# Interface swaps in a minibinder against the H15 domain of maize Single myb histone 3

The starting design is a 94-residue helical minibinder, modelled with helices 1 and 3 against the H15 domain of Single myb histone 3 from Zea mays. All structures and binding effects are computed predictions, not measurements.

Target sequence: TPPKYGAMIMEALSELNQPNGSDIDAIFDFIKQRHVVQSTFRRFLPSKLRRLADSNKIEKVDNFYRLPD

Starting design: SEEEKEEYLEAFIDTLDMMASYGVGKKEIKKILETIKGFSLKQLKEFYKGFNYKIAKPLEEELSKEKDPEKKKEIVKKHIKKALELLEKAKKSN

Predicted starting complex, target first:
Amino acid sequence: TPPKYGAMIMEALSELNQPNGSDIDAIFDFIKQRHVVQSTFRRFLPSKLRRLADSNKIEKVDNFYRLPD
Amino acid sequence: SEEEKEEYLEAFIDTLDMMASYGVGKKEIKKILETIKGFSLKQLKEFYKGFNYKIAKPLEEELSKEKDPEKKKEIVKKHIKKALELLEKAKKSN
């Protein structure tokens, strides 16, 4: 079955729990510590975050991402 | 299930977005995406298996060995062509 990167991102944002959100490097580092990821993950992570934000599953403010209230 | 279909589609989109980030083959990538959105779950699973082994994994390895950006674009273009060929075979298997 394919990797569930969306779920990994949601886990990262929930556990990091920063008031102003986390930047892409913090999200990547968190996920890489806990999961085996494809070597190309860092390259498609920005577009994945954008799609999650566009679908209102997360919020983006400047370069920071967070769970919606 | 619809959730399972979305998981497979998301995995395809991740790889296709990675390919598109090299600035080549965007029209072909869009065609692949539009086609697989019409696939059944069974078609998606079968195509994913072939795509992963024949396209995505070899692409990751070739890109990891190459440092020249122009050569990386050629590698991506080559794999997009292979993905289109695999797609056409997948369409005919129904």
């Amino acid at each position: 079955t394919p990797p569930k990167y969306g779920a990994m991102i949601m886990e990262a944002l929930s556990e990091l729990n920063q008031p102003n959100g986390s930047d892409i490097d913090a999200i990547f580092d968190f996920i890489k510590q806990r999961h085996v990821v494809q070597s190309t993950f860092r390259r498609f992570l920005p577009s994945k975050l954008r799609r999650l934000a566009d679908s209102n599953k997360i919020e983006k403010v400047d370069n920071f991402y967070r769970l919606p209230d | 299930s619809e959730e399972e279909k979305e998981e497979y589609l998301e995995a395809f989109i991740d790889t296709l977005d990675m390919m598109a980030s090299y600035g080549v083959g965007k029209k072909e990538i869009k065609k692949i995406l539009e086609t697989i959105k019409g696939f059944s779950l069974k078609q998606l699973k079968e195509f994913y298996k072939g795509f992963n082994y024949k396209i995505a994994k070899p692409l990751e390895e070739e890109l990891s060995k190459e440092k020249d950006p122009e050569k990386k674009k050629e590698i991506v273009k080559k794999h997009i062509k292979k993905a289109l060929e695999l797609l056409e075979k997948a369409k005919k298997s129904n």

Along binder helix 1, E7, E10, D14 and D17 form salt bridges with a basic target surface comprising K4, K48 and R51. Binder Y8, A11 and Y48 gather around target P2, while binder M18 lies against target T40, R43 and F44. From helix 3, binder E60 hydrogen-bonds to the target loop at Q38 and S39. Each design is made from the best one so far, called the reference, and compared with it.

## 1. E60D/S64D

The helix 3 swaps E60D/S64D are predicted to be strongly advantageous. The shorter aspartate at binder position 60 gives up the hydrogen bonds to target Q38 and S39, stays against T40, and engages R43 through a salt bridge and a backbone hydrogen bond. Binder D64, replacing a serine without lasting contacts, also pairs with target R43, and binder Y22 and L63 gain contacts with it.

Surrounding this arginine with complementary charge probably explains the gain, although neither swap is isolated. This design becomes the reference.

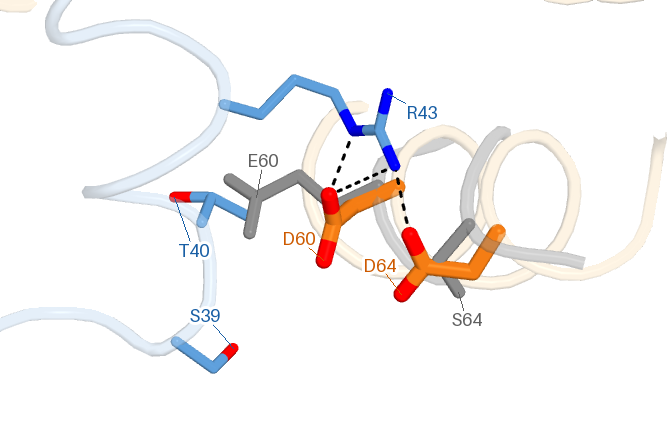
E60D/S64D near target S39, T40 and R43, with the old binder laid onto the new pose, old side chains gray, new ones orange and target residues blue. Here and below, any dashes link polar atoms that lie close in one sampled model; some don't hold up in repeat predictions, and the text doesn't count them.

## 2. E4T/T15W/M18D/K57N

Predicted binding is greatly reduced by E4T/T15W/M18D/K57N. The binder cannot be placed reliably, so only the former contacts are informative. Binder E4 rested against target T1, and binder M18 against target R43 and F44, whereas binder T15 and K57 were marginal. A carboxylate beside the target's phenylalanine, or a bulky tryptophan nearby, may disrupt this nonpolar patch.

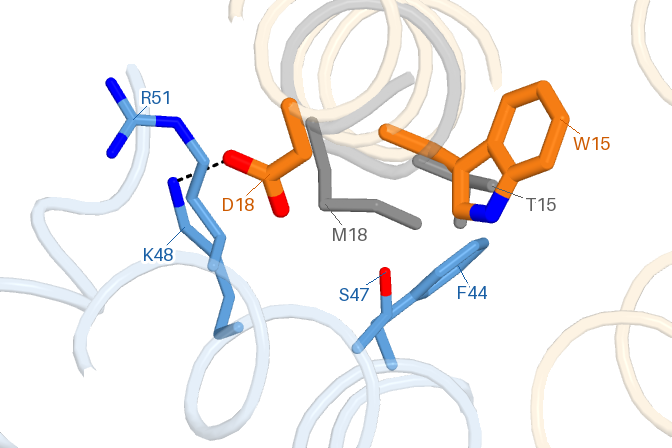
M18D and T15W in overlaid binders, with target F44, S47, K48 and R51.

## 3. D17E/M18A/D60N/D64N

The D17E/M18A/D60N/D64N design scores far below the reference. Again, no dependable binding arrangement emerges. Alanine lacks the reach of binder M18 toward target F44, the asparagines remove the charges that paired with target R43, and D17E lengthens a side chain beside target R51. Losing packing and charge together is a plausible cause.

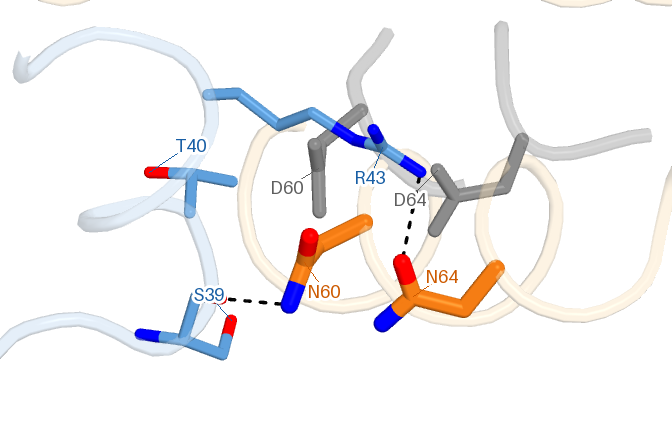
D60N and D64N with target S39, T40 and R43.

## 4. I13L/K26E/K54L/D60H

With I13L/K26E/K54L/D60H, the design is predicted to bind much worse. Binder H60 hydrogen-bonds to target Q38 and T40 instead of R43, and binder Y22 and L63 also lose contacts with that arginine. Binder L13 meets target R51 as isoleucine did, and binder positions 26 and 54 stay off the interface. The looser hold on target R43 is the likeliest explanation.

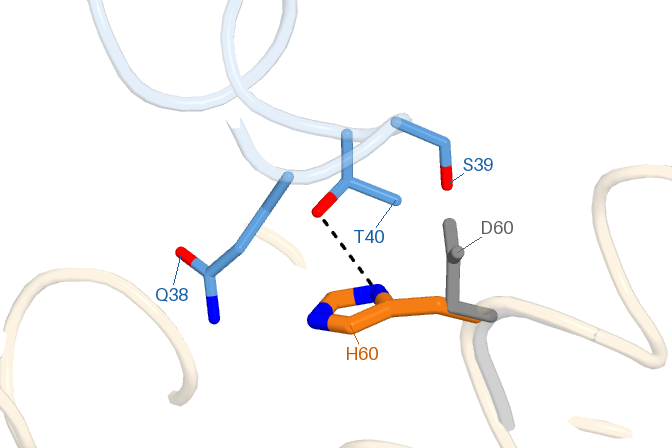
D60H in overlaid binders, beside target Q38, S39 and T40.

## 5. K54L/A56E/D60N/P69E

The combination K54L/A56E/D60N/P69E is predicted to be severely damaging. Binder N60 hydrogen-bonds to target R43 and the S39 backbone but cannot form a salt bridge. Binder E56 hydrogen-bonds to target Q38 and T40, where alanine only grazed T40, and the other swaps make no lasting contact. Binder I13 and D17 meanwhile lose their packing against target R51, suggesting that the added loop contacts come at a cost to helix 1.

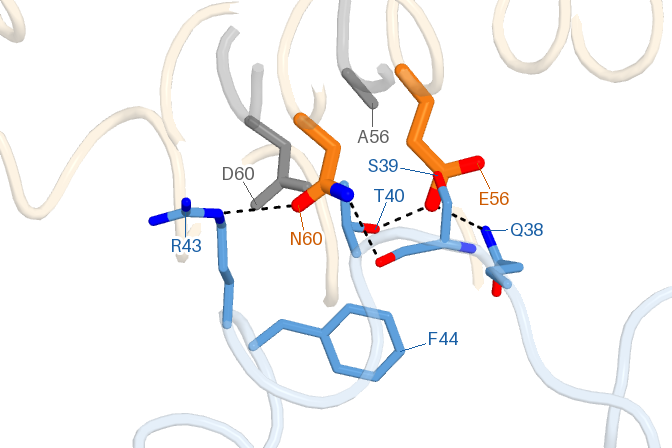
D60N and A56E with target Q38, S39, T40, R43 and F44.

## 6. P58E/E61K

P58E/E61K leaves predicted binding essentially unchanged. Neither helix 3 position engages the target before or after, which fits their tolerance of altered charge. Binder D60 loses its packing against target R43 but retains the salt bridge. The swaps are not carried forward.

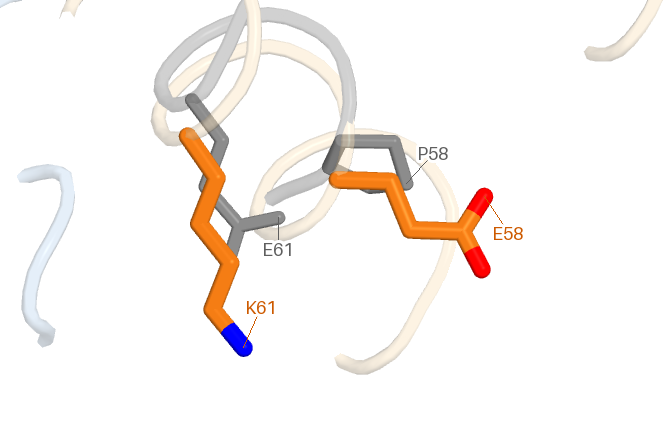
P58E/E61K, with no target residue near enough to be drawn.

## 7. A11Y/F12Y/A56E/D60N

A11Y/F12Y/A56E/D60N scores far below the reference. Binder Y11 extends beyond target P2 to P3, binder E56 bonds to target Q38, and binder position 12 remains outside the interface. The binder shifts, and its N60 is left hydrogen-bonded to target T40, without contact to target R43. Binder M18 and L63 also come away from the arginine. Added bulk at position 11 may contribute to the displacement.

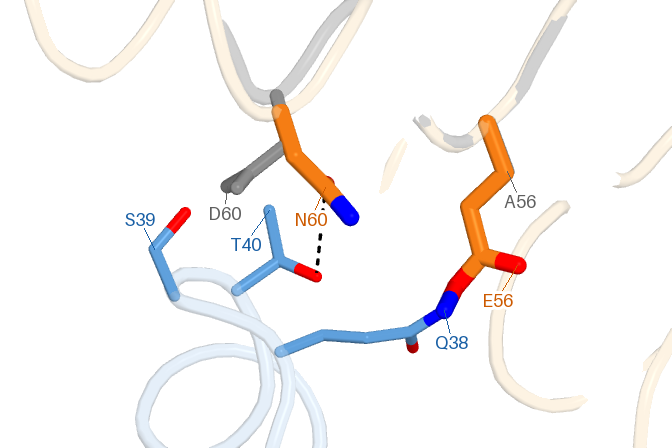
D60N and A56E in overlaid binders, near target Q38, S39 and T40.

## 8. D17E/K54L/D60N/D64Q

A large reduction in predicted binding follows D17E/K54L/D60N/D64Q. The longer binder E17 gains salt bridges to target R50 and R51 and a hydrogen bond to S47, while binder L54 makes no steady contact. However, binder N60 and Q64 both release target R43, and binder M18 leaves target F44. The new ion pairs apparently do not offset these losses.

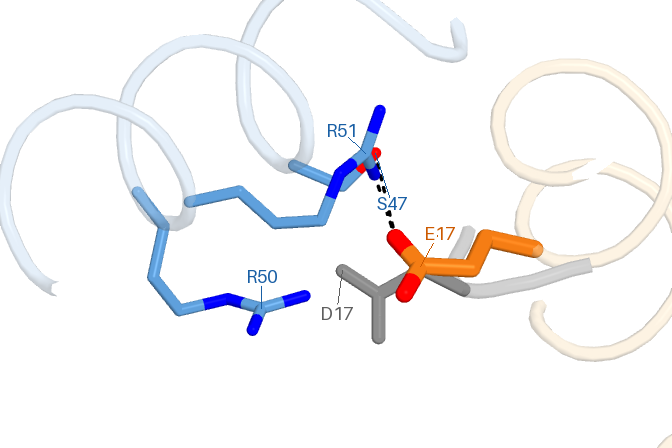
D17E with target S47, R50 and R51.

## 9. K49E/Y53N/K72Q/S93L

Predicted binding is slightly improved by K49E/Y53N/K72Q/S93L. None of the new side chains contacts the target steadily. Binder K72, on helix 4, had placed a positive charge near target R43, so neutral glutamine may relieve some repulsion, although the other swaps could also contribute. This design becomes the reference.

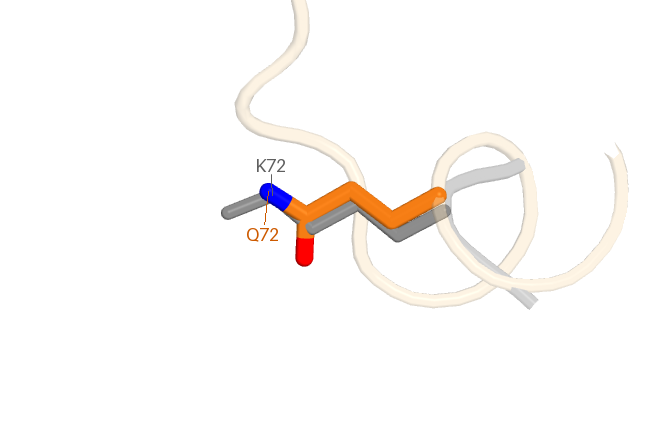
K72Q, with no target residue close enough to appear.

## 10. I13K/D60N/D64S/K89E

I13K/D60N/D64S/K89E is predicted to be tolerated, scoring about level with the reference. Binder N60 and S64 replace the salt bridges to target R43 with hydrogen bonds. Binder K13 trades packing against target R51 for a backbone hydrogen bond, and binder E89 lies outside the interface.

Neutral polar groups may therefore suffice when both still engage target R43, perhaps helped by the earlier removal of binder K72. The reference is retained.

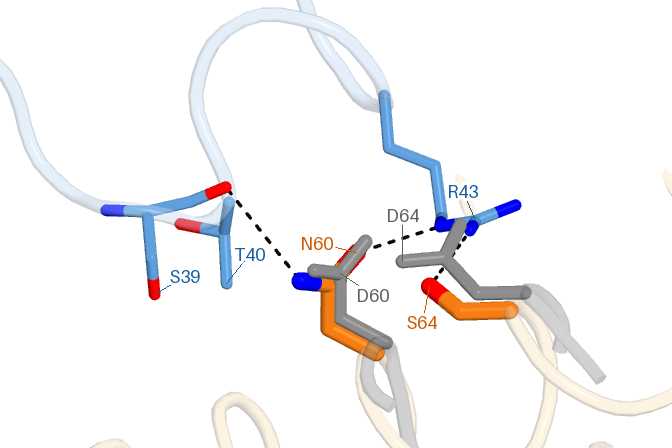
D60N and D64S beside target S39, T40 and R43.

## 11. A11Y/I13L/D17E/D64S

The design carrying A11Y/I13L/D17E/D64S is predicted to bind far worse. Binder L13 and E17 still contact target R51, but binder Y11 again spreads across target P2 and P3, and the pose again moves. Here binder S64 does not reach target R43, and binder Y22 loses its hydrogen bond to it. The recurring shift suggests, without proving, that tyrosine is too large for position 11.

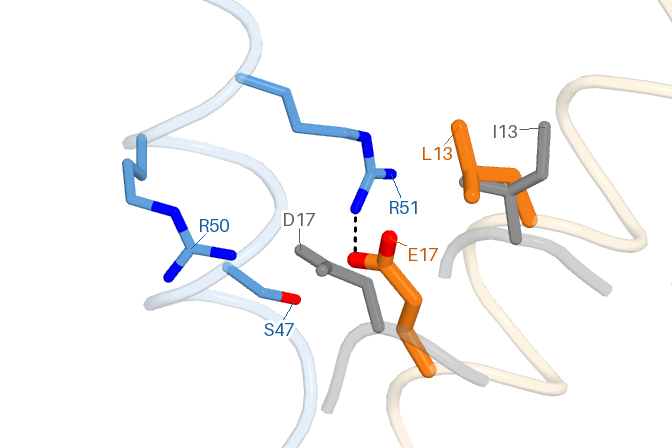
D17E and I13L near target S47, R50 and R51.

## 12. A11I/Y48W

The pair A11I/Y48W is predicted to be highly damaging. Binder I11 touches target Y5 and Q38 as well as P2, while binder W48 stays on target P2 but lacks the tyrosine's hydrogen bond to target Q38. The salt bridge from binder E10 to target K48 also disappears. Larger side chains around the target's proline may unsettle helix 1 even as they add contacts.

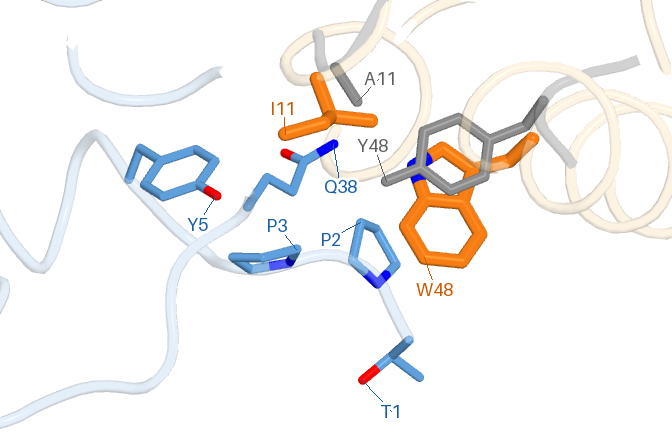
A11I/Y48W with target T1, P2, P3, Y5 and Q38.

## 13. I13K/G38N

I13K/G38N scores below the reference. Binder K13 again exchanges packing against target R51 for a backbone hydrogen bond, and binder position 38, on helix 2, has no steady contact in either form. Binder Y48 loses its hydrogen bond to target Q38. These contacts do not reveal which swap is responsible.

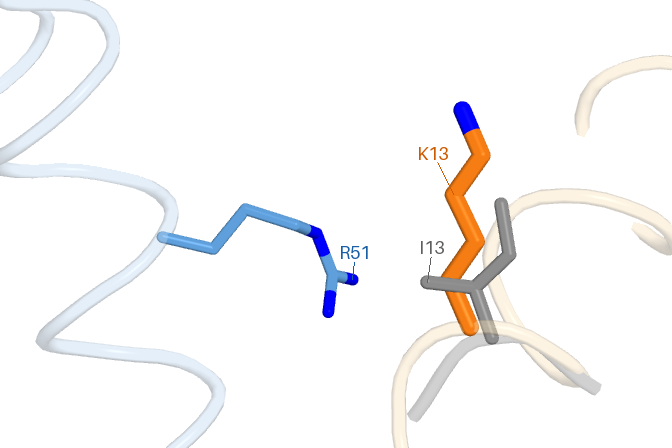
I13K beside target R51.

## 14. I13K/T15V/L33K/E61K

With I13K/T15V/L33K/E61K, the design is predicted to bind better. Binder V15 settles against target F44, which threonine only brushed. Valine has a methyl in place of threonine's hydroxyl, offering the ring a more nonpolar partner of similar size. Binder K13 makes its backbone hydrogen bond to target R51, and binder K33 and K61 are off the interface.

T15V is a plausible source of the gain, since I13K and E61K appeared earlier in designs that did not improve, but it is not isolated. All four swaps enter the reference.

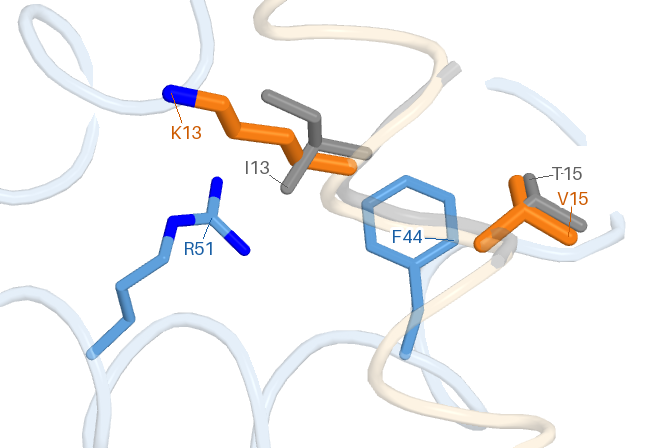
I13K and T15V with target F44 and R51.

## 15. Y8V/E10I

Predicted binding falls sharply with Y8V/E10I. Binder V8 still meets target P2 but, unlike tyrosine, does not reach T1. Binder I10 cannot replace the glutamate's salt bridges to target K48 and R51. Target R51 also loses its pairing with binder D14 and now lies near the like charge of binder K13. Both poorer charge matching and reduced packing probably contribute, and the swaps are not kept.

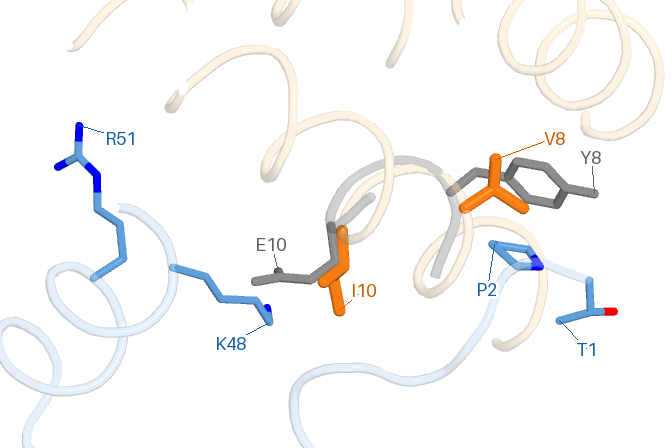
Y8V/E10I with target T1, P2, K48 and R51.

## Final design and target preferences

Design 14 is the best overall and is predicted to bind far better than the start, with a confidently modelled interface. It combines E60D/S64D, K49E/Y53N/K72Q/S93L and I13K/T15V/L33K/E61K.

Final sequence: SEEEKEEYLEAFKDVLDMMASYGVGKKEIKKIKETIKGFSLKQLKEFYEGFNNKIAKPLDKELDKEKDPEKQKEIVKKHIKKALELLEKAKKLN

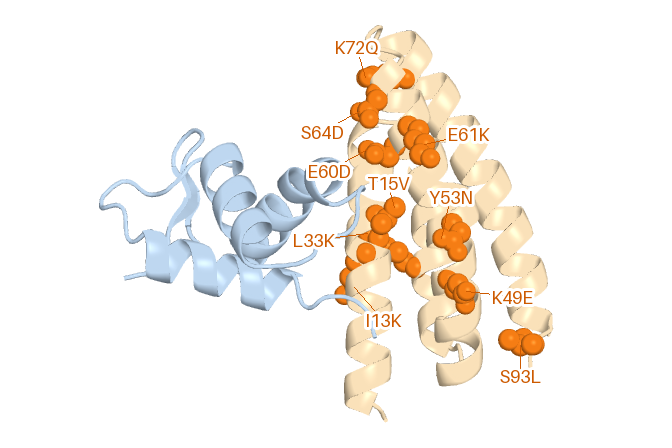
The final complex, with the target pale blue, the binder pale orange and side chains that differ from the start as orange spheres.

The predictions favor an acidic face on helix 1, with binder E7 opposite target K4, binder E10 and D14 opposite target K48 and R51, and binder D17 also at target R51. They also favor enclosing target R43 with binder D60, D64, Y22 and L63, perhaps with no positive charge at binder position 72. Neutral replacements at 60 and 64 are tolerated only in the design where both still hydrogen-bond to the arginine.

For packing, the favored arrangement places nonpolar binder V15 and M18 against target F44, and a small binder A11 with aromatic Y8 and Y48 around target P2.

The predictions disfavor designs that enlarge binder position 11, shorten M18, replace Y8 and E10 with aliphatic residues, or trade contact with target R43 for the neighboring loop. D17E, K54L and A56E likewise occur only in much lower-scoring designs. Because every swap came with others, these preferences for individual positions remain inferences.